Client: The target is the Activator of Hsp90 ATPase homologue 1/2-like C-terminal domain-containing protein from a Euryarchaeota archaeon: MEENILKEVARERRLTKIIDSPPDKVFNAWIDPLQLRAWWGPHDFTSREVMIEPRVGGKFSVEMEDEDGRIFPMRGVFHEFQEPSRLVFTTSVIYDPDGRPLEALNTIIFNGKEGGTEVVWAWKAIDPAPTAIVSVALMGFDKVTTDSLSRLSELMTRVSI

The starting binder is this nanobody: QVQLVESGGGLVQAGGSLRLSCAASGSILEFFVMGWYRQAPGKQRELVAAIAVNGVITYADSVKGRFTISRDNAKNTVYLQMNSLKPGDTAVYYCNLETWRFYRSDHYWGQGTQVTVSS

Predicted structure:
Amino acid sequence: MEENILKEVARERRLTKIIDSPPDKVFNAWIDPLQLRAWWGPHDFTSREVMIEPRVGGKFSVEMEDEDGRIFPMRGVFHEFQEPSRLVFTTSVIYDPDGRPLEALNTIIFNGKEGGTEVVWAWKAIDPAPTAIVSVALMGFDKVTTDSLSRLSELMTRVSI
Amino acid sequence: QVQLVESGGGLVQAGGSLRLSCAASGSILEFFVMGWYRQAPGKQRELVAAIAVNGVITYADSVKGRFTISRDNAKNTVYLQMNSLKPGDTAVYYCNLETWRFYRSDHYWGQGTQVTVSS
């Protein structure tokens, strides 16, 4: 009998993508609300409201909308802001019926490579402790970050002239 | 729309065992958790056990080591094996399916089944 054996729950991920655009342009896609609106979120989602205050202590805020019109707000605060090489910011969403947030810390590194940028997106869940539902919420968050990075790559590929 | 069909409750003497089952049907999202909550008279409904689509399991402290949750992935059915039952386990047990749509969850509930543990 396998009692209380929890499968390993990924509470952190590191994603890497080579993007064919220089670091200053890729970095700007994260801090320009008009650009962020175009690439943030799962492929079937749109972003309605984006607010970025590009400084330490500034707000990161995105309202994502699914195909059924449901709104999914994501809120956060920049902890580090080093243009064009590094961003650190929190993200917070509500994941359960009691209104408790799922909170993560995101670290984005923009490494210059010949002809482009290597983007490293590392995120780590801060709170709450792992449970069955938190593990499912983390799977959803992982999909958001993976899809967003893919959409960013698509956006940056189209912009070169 | 999700429907949950429960079975397996009843009356049992302390120290005995029961097995609950719950089958889910309908439009189930990719990310979900199935499990069991219970409610004794005059008490708040509390989580007993849950199993996520990826196999992560959570138990309430009061049932650890005595209850086992399992899932038949092909049938979207969960089972709760309840061993070493105590009078304090007496409650209505509700099957629950919780779907997660990225940042929010929605709950679907069975009608409940009575479990009564006699001393």
């Amino acid at each position: 009998m396998e009692e209380n054996i929890l499968k390993e729950v990924a509470r952190e991920r590191r994603l890497t993508k080579i993007i064919d655009s220089p670091p200053d342009k890729v970095f700007n896609a994260w801090i320009d609300p008009l650009q962020l609106r175009a690439w943030w979120g799962p492929h079937d989602f749109t972003s309605r409201e984006v607010m970025i205050e590009p400084r330490v202590g500034g707000k990161f805020s995105v309202e994502m909308e699914d195909e059924d019109g449901r709104i999914f707000p994501m809120r956060g605060v920049f902890h580090e802001f080093q243009e064009p090489s590094r961003l650190v910011f929190t993200t917070s969403v509500i994941y359960d019926p009691d209104g408790r947030p799922l909170e993560a810390l995101n670290t984005i590194i923009f490494n210059g490579k010949e002809g482009g940028t290597e983007v490293v997106w590392a995120w780590k869940a801060i709170d709450p402790a792992p449970t069955a539902i938190v593990s499912v919420a983390l799977m959803g968050f992982d999909k958001v970050t993976t899809d967003s990075l893919s959409r960013l790559s698509e956006l940056m590929t189209r912009v070169s002239i | 729309q999700v429907q949950l069909v429960e079975s397996g409750g009843g009356l049992v003497q302390a120290g005995g065992s029961l097995r609950l089952s719950c089958a889910a049907s309908g439009s189930i999202l990719e990310f979900f958790v199935m499990g069991w909550y219970r409610q004794a008279p005059g008490k708040q409904r509390e989580l007993v056990a849950a199993i996520a689509v990826n196999g992560v399991i959570t138990y309430a402290d009061s049932v650890k080591g005595r209850f086992t949750i399992s899932r038949d992935n092909a049938k979207n059915t969960v089972y709760l094996q309840m061993n070493s039952l105590k009078p304090g386990d007496t409650a209505v047990y509700y099957c629950n399916l919780e779907t997660w749509r990225f940042y929010r969850s929605d709950h679907y509930w069975g009608q409940g089944t009575q479990v009564t543990v006699s001393s």

Where does it sit?

Consultant: All structures and binding effects here are computed, not measured. Numbering is sequential along each chain, with no antibody scheme. The binder's CDR1 and CDR2 rest on a helical stretch of the target, from Ala132 to Lys143. CDR3 reaches between that stretch and the target's strand residues Met64, Phe72 and Val93, with the charged Glu67 and Arg70 nearby.

Client: The binder's Gly55, in CDR2, only grazes target Lys7. Is Gly55 to Tyr a predicted downgrade from the start?

Consultant: No, an upgrade, and it becomes the running best. Tyr55 finds no lasting partner, but the binder's Arg104 gains salt bridges to target Asp66 and Asp68 while other packing shifts. Any benefit seems indirect.

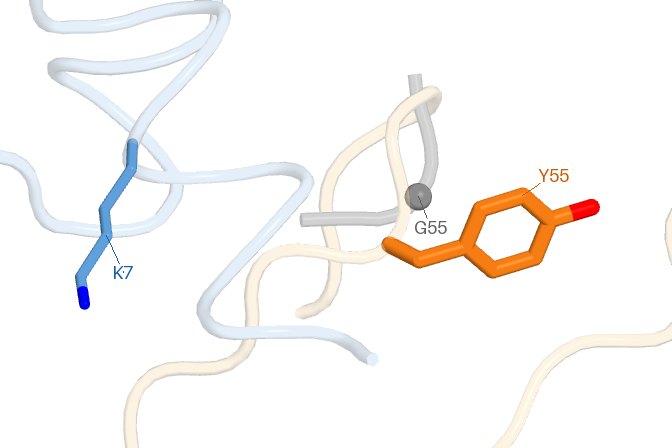
Gly55 to Tyr near target Lys7, with old side chains gray, new ones orange and target residues blue. Throughout, dashed lines are the polar contacts of just the one model drawn; the text goes by what most predictions agree on, which may be fewer bonds.

Client: Phe102, in the binder's CDR3, packs against target Pro42, Phe45, Lys143 and Val144. Is Phe102 to Lys a predicted improvement or a regression?

Consultant: A large regression, with no reliable pose. That pocket is mostly nonpolar and probably needs the ring, whereas lysine brings a positive charge beside target Lys143.

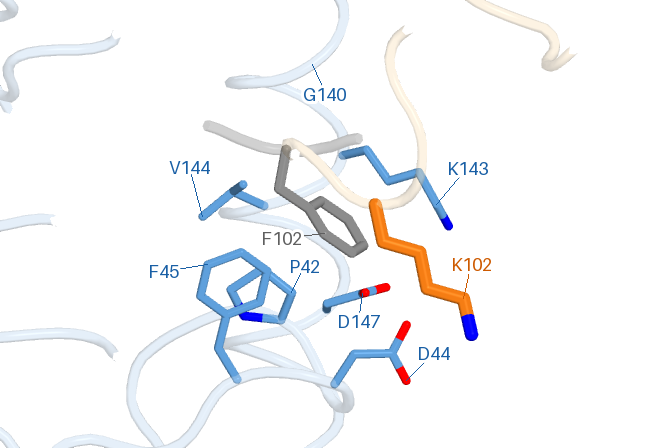
Phe102 to Lys laid onto the earlier pose, with target Pro42, Phe45, Lys143 and Val144.

Client: In CDR2, the binder's Tyr55 has no stable contact and Val56 rests on target Ala132 and Ser135. Would Tyr55 to Leu with Val56 to Leu disrupt binding?

Consultant: Yes, predicted binding weakens. Leu55 also lacks a partner. Leu56 keeps target Ala132, leaves Ser135 and reaches Ile5, Val9 and Thr131. The longer side chain may fit the helix less snugly, but either substitution could be responsible.

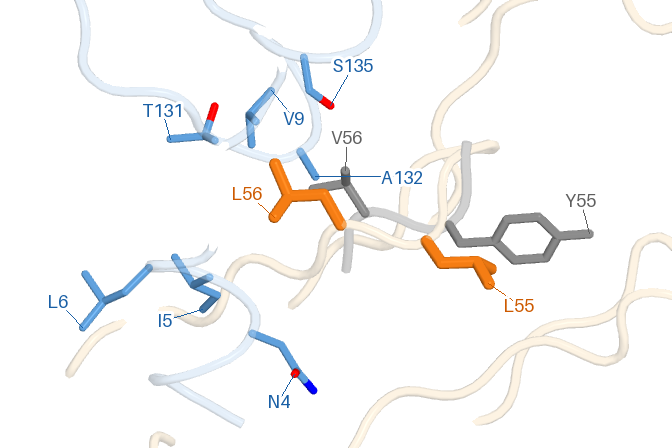
Tyr55 to Leu and Val56 to Leu, with target Ile5, Val9, Thr131, Ala132 and Ser135.

Client: The binder's Arg104, in CDR3, pairs with target Asp66 and Asp68 and lies on Phe72 and the like-charged Arg70. Does Arg104 to Gln favour binding or disfavour it?

Consultant: The prediction disfavours it, and the pose becomes uncertain. Glutamine cannot form those salt bridges and offers less surface to target Phe72; either loss might matter.

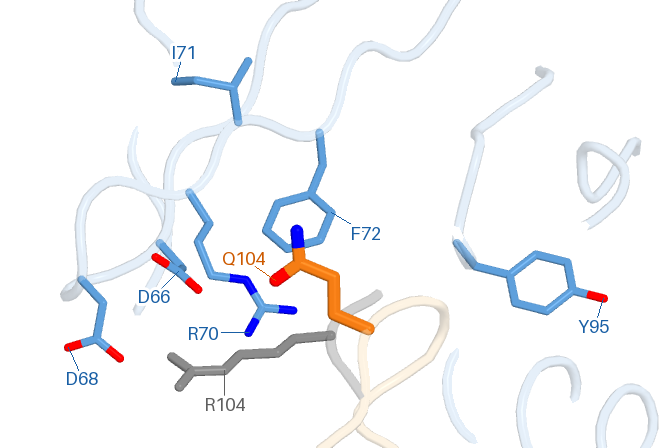
Arg104 to Gln laid onto the earlier pose, with target Asp66, Asp68, Arg70 and Phe72.

Client: Take that same Arg104, plus the binder's Asp106, which pairs with target Arg70. Is Arg104 to Tyr with Asp106 to Trp a downgrade?

Consultant: No, essentially a lateral move in predicted binding, so the running best stands. The pose shifts. Tyr104 packs against target Met64, Phe72, Pro73, Val93 and Tyr95 and hydrogen-bonds to the Phe72 backbone, while Trp106 meets Tyr95. The binder's Tyr103 gives up target Met64 and Phe72. Aromatic packing seems to compensate for the lost salt bridges.

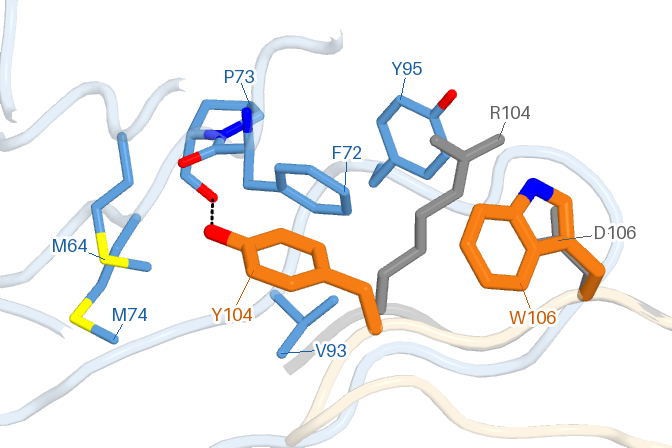
Arg104 to Tyr and Asp106 to Trp, with the old binder laid onto the new pose, near target Met64, Phe72 and Tyr95.

Client: The binder's Ala52, in CDR2, sits against target Ala132, and Trp100, in CDR3, covers target Tyr95, Val136 and Ala137. Is Ala52 to Phe with Trp100 to Ile an improvement or a regression?

Consultant: A severe predicted regression, without a dependable pose. Phenylalanine may be too bulky where two alanines meet, and isoleucine may cover the helix poorly. The two effects cannot be separated.

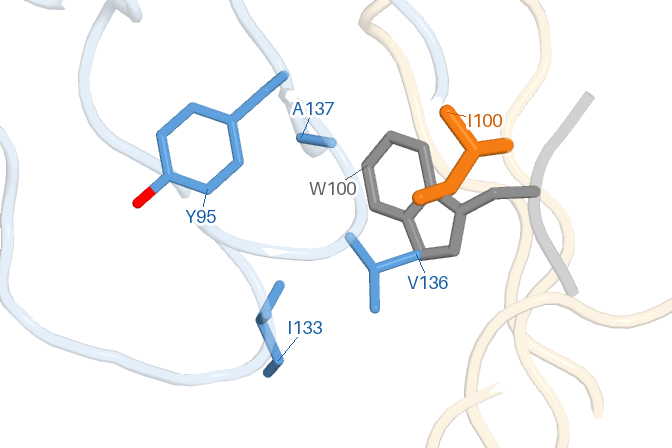
Trp100 to Ile, with target Tyr95, Ile133, Val136 and Ala137.

Client: The binder's Phe102 fills the pocket by target Phe45, and Arg104 contacts target Asp66, Asp68 and Phe72. Would Phe102 to Thr with Arg104 to Ala disrupt binding?

Consultant: Yes, badly, in the prediction, and no convincing pose emerges. Both side chains shrink, probably leaving their sites unfilled. That agrees with the earlier single substitutions at these positions.

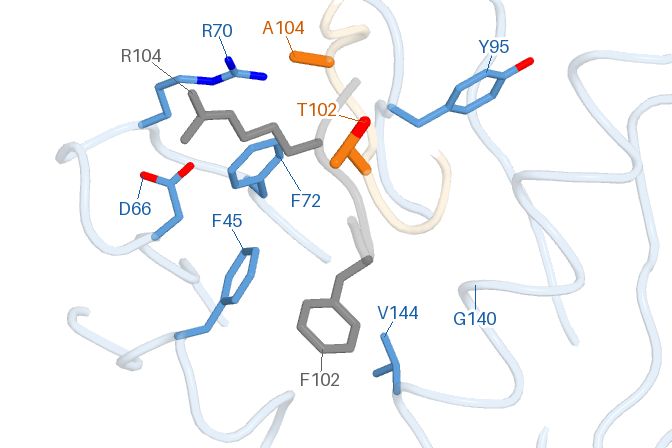
Phe102 to Thr and Arg104 to Ala laid onto the earlier pose, with target Phe45, Asp66, Phe72 and Val144.

Client: In the binder's CDR1, Phe31 lies on target Met139, Gly140 and Lys143, and Phe32 brushes Val136. Does Phe31 to Leu with Phe32 to Val favour binding?

Consultant: It disfavours predicted binding. Leu31 touches target Val136 and Met139 but loses Gly140 and Lys143, and Val32 stays marginal. A flat ring may suit the surface that glycine leaves open, though position 32 could share the blame.

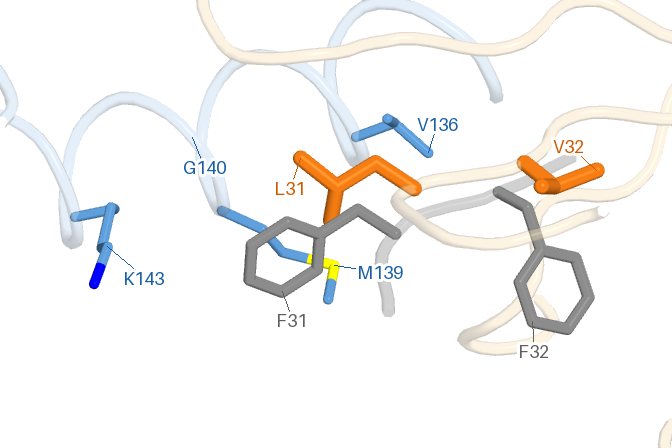
Phe31 to Leu and Phe32 to Val, with target Val136, Met139, Gly140 and Lys143.

Client: The binder's Phe32 skims target Val136, and Ala52 meets target Ala132. Is Phe32 to Leu with Ala52 to Glu a downgrade?

Consultant: Yes, a large predicted downgrade, with the pose unresolved. Glutamate would push bulk and charge into a close nonpolar contact. Both larger residues at 52 accompany steep losses, though neither appears alone.

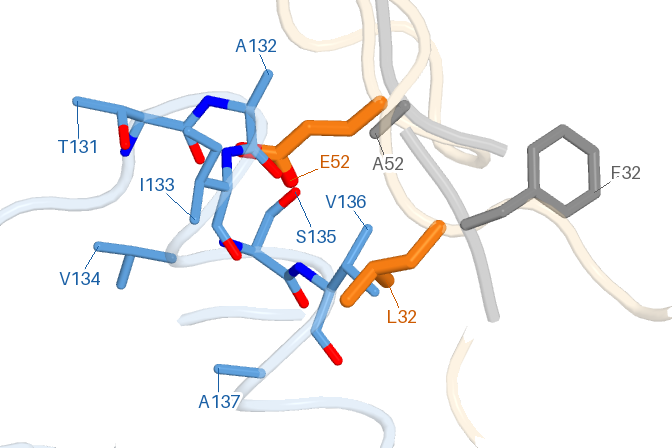
Phe32 to Leu and Ala52 to Glu laid onto the earlier pose, with target Ala132, Ile133 and Val136.

Client: In the binder's CDR3, Glu98 hardly reaches target Ile133, and Trp100 covers target Tyr95, Val136 and Ala137. Is Glu98 to Gln with Trp100 to Phe an improvement or a regression?

Consultant: A predicted improvement, and both carry forward. Gln98 hydrogen-bonds to target Asp96, and Phe100 settles on Ile133 and Val136. An amide can donate a hydrogen bond to a carboxylate that glutamate would repel, and the smaller ring still covers the helix. Either may supply the gain.

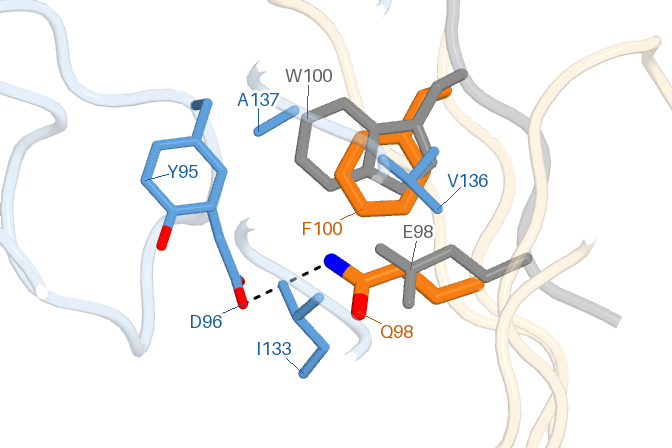
Glu98 to Gln and Trp100 to Phe, with target Asp96, Ile133 and Val136.

Client: The binder's Ile57, in CDR2, lightly touches target Leu6 and Ala132. Would Ile57 to Val disrupt binding?

Consultant: No, predicted binding looks undisturbed, and the running best keeps isoleucine. Val57 still grazes target Ala132, so the missing methyl group probably contributes little.

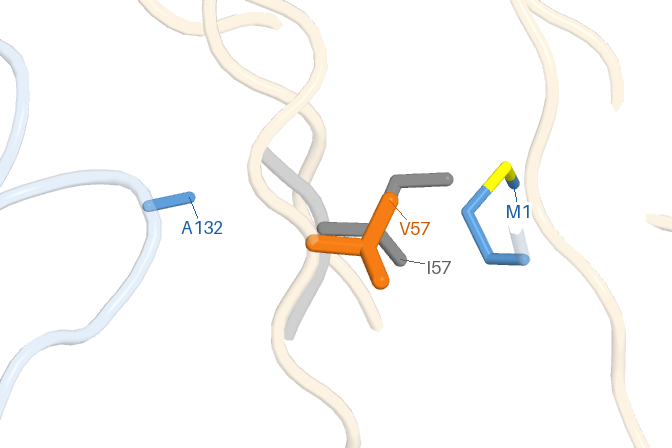
Ile57 to Val, with target Met1 and Ala132.

Client: The binder's Asp106 forms a salt bridge with target Arg70. Does Asp106 to Glu favour binding or disfavour it?

Consultant: The prediction favours it, and Glu106 joins the running best. Yet it only brushes target Arg70 and Pro97. The binder's Gln98 gains target Ile133, Phe100 trades Ile133 for Ala137, and Arg101 gains Phe45. Meanwhile the binder's Arg101 and Arg104 lose salt bridges to target Asp44 and Asp66, respectively. CDR3 may settle better overall, but the contacts give no clear explanation.

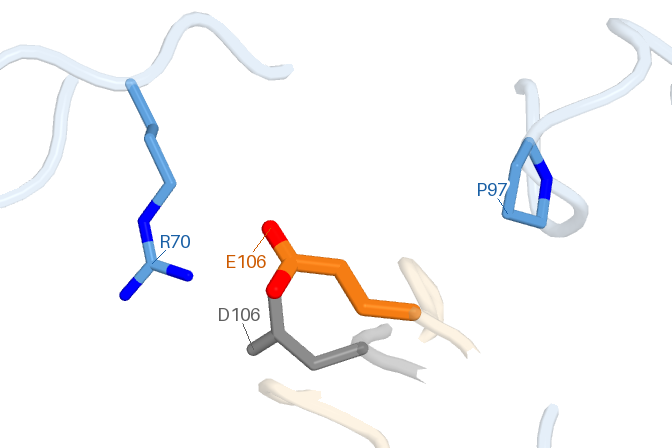
Asp106 to Glu, with target Arg70 and Pro97.

Client: The binder's Phe32 grazes target Val136, while Val56 packs against target Leu6, Val9, Ala132 and Ser135. Is Phe32 to Asn with Val56 to Leu a downgrade?

Consultant: Yes, a steep one by prediction. Asn32 remains peripheral. Leu56 touches target Leu6 and Thr131 but leaves Ala132 and Ser135, and the binder's Asn54 loses its hydrogen bond to Ser135. Leucine may displace CDR2 from the helix, although this pair alone cannot show that.

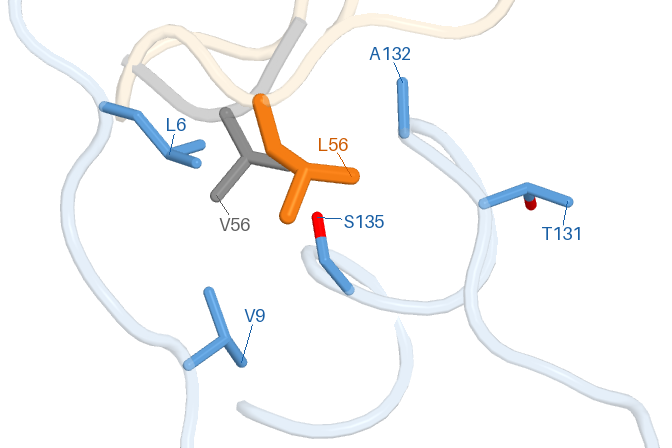
Val56 to Leu, with target Leu6, Val9, Thr131, Ala132 and Ser135.

Client: The binder's Val53 rests on target Met139, and Val56 has those same contacts around Ala132. Is Val53 to Ile with Val56 to Leu an improvement or a regression?

Consultant: A large predicted regression, with no trustworthy pose. Both add bulk to CDR2, possibly crowding the helix. Leu56 recurs in weaker variants, though always with another substitution.

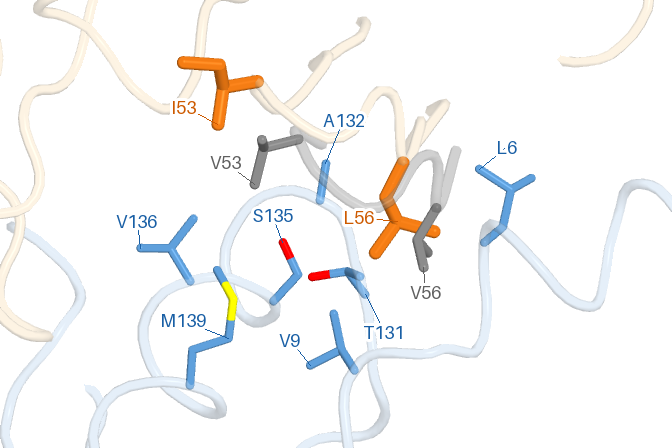
Val53 to Ile and Val56 to Leu, with target Ala132, Ser135 and Met139.

Client: Would Phe32 to Asn alone disrupt binding, given that the ring scarcely touches target Val136?

Consultant: Yes, predicted binding falls, though less than with Leu56 added, which suggests leucine has its own cost. Asn32 still grazes target Val136, and the binder's His107 loses target Pro97. Phe32 may support the binder's own loops, since its direct contact explains little.

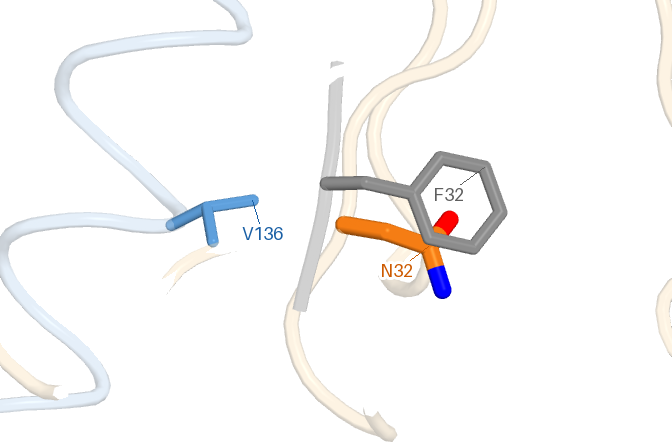
Phe32 to Asn beside target Val136.

Client: The binder's Tyr55 just reaches target Leu6, and Thr99, in CDR3, has no regular partner. Does Tyr55 to Gly with Thr99 to Leu favour binding?

Consultant: It favours predicted binding, and both enter the running best. Neither new residue holds a contact, and the binder's Tyr103 loses target Ala137, so the interface does not explain the gain. Loop shape might. Tyrosine's earlier benefit does not make it essential in this setting.

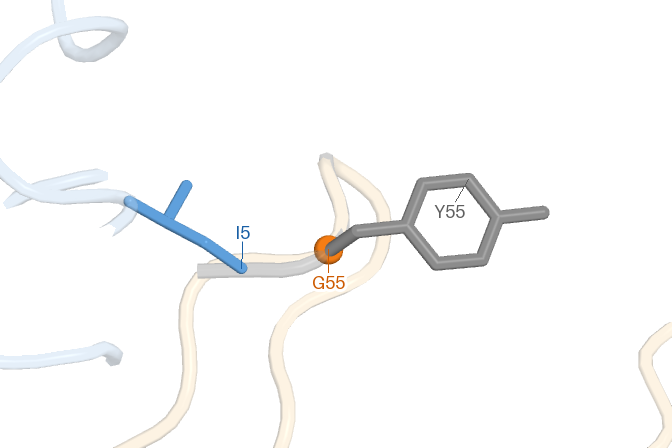
Tyr55 to Gly near target Ile5.

Client: The binder's Asn54 hydrogen-bonds to target Ser135 and touches Met139, while Gln98 hydrogen-bonds to target Asp96 and touches Ile133. Is Asn54 to His with Gln98 to Glu a downgrade?

Consultant: Yes, a large predicted downgrade. His54 keeps the bond to target Ser135 but trades Met139 for Val136. Glu98 gains a salt bridge to target Arg100 yet sits near the like-charged Asp96, and the binder's Ser105 loses its backbone bond to target Tyr95. Repulsion is a plausible cause, though histidine may contribute.

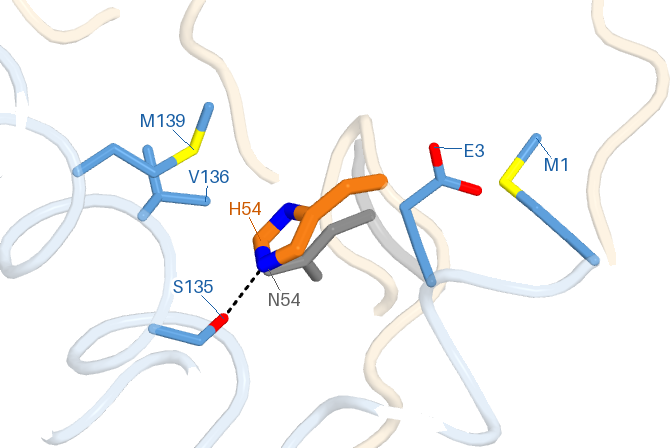
Asn54 to His, with target Ser135, Val136 and Met139.

Client: Which design is best overall?

Consultant: The one combining Glu98 to Gln, Thr99 to Leu, Trp100 to Phe and Asp106 to Glu, with glycine back at 55. It is predicted to bind far better than the start, through a confidently modelled interface: QVQLVESGGGLVQAGGSLRLSCAASGSILEFFVMGWYRQAPGKQRELVAAIAVNGVITYADSVKGRFTISRDNAKNTVYLQMNSLKPGDTAVYYCNLQLFRFYRSEHYWGQGTQVTVSS

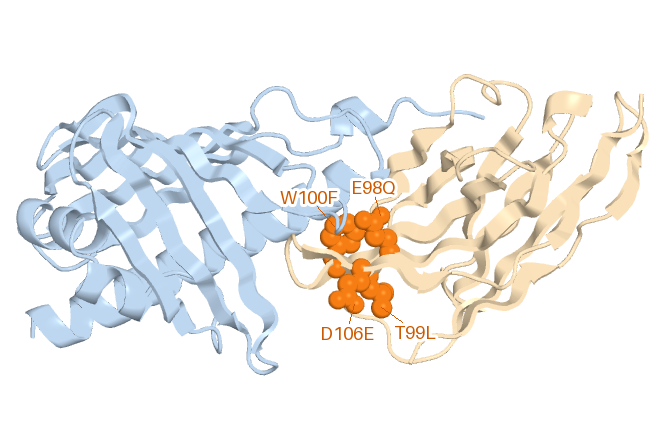
The final complex, with the target pale blue, the binder pale orange and side chains that differ from the start as orange spheres.

Client: What does this target want from a binder?

Consultant: The predictions favour aromatic coverage of its nonpolar surfaces. The binder's Phe102 fills the pocket of target Pro42, Phe45 and Val144, Tyr103 lies on target Met64, Phe72 and Val93, and Phe31 and Phe100 cover the helix around target Val136. Position 104 seems to need a large side chain against target Phe72: arginine, or tyrosine when paired with Trp106.

They also favour a compact CDR2, with Ala52 and Val56 against target Ala132 and Asn54 bonding to Ser135. Near target Asp96, the binder's neutral Gln98 appears preferable to an acid. Phe32 and Glu106 are favoured despite little direct contact. The substitutions to avoid, on these predictions, are polar or small residues at 102, a shorter side chain at 104, and added bulk at 52 or 56.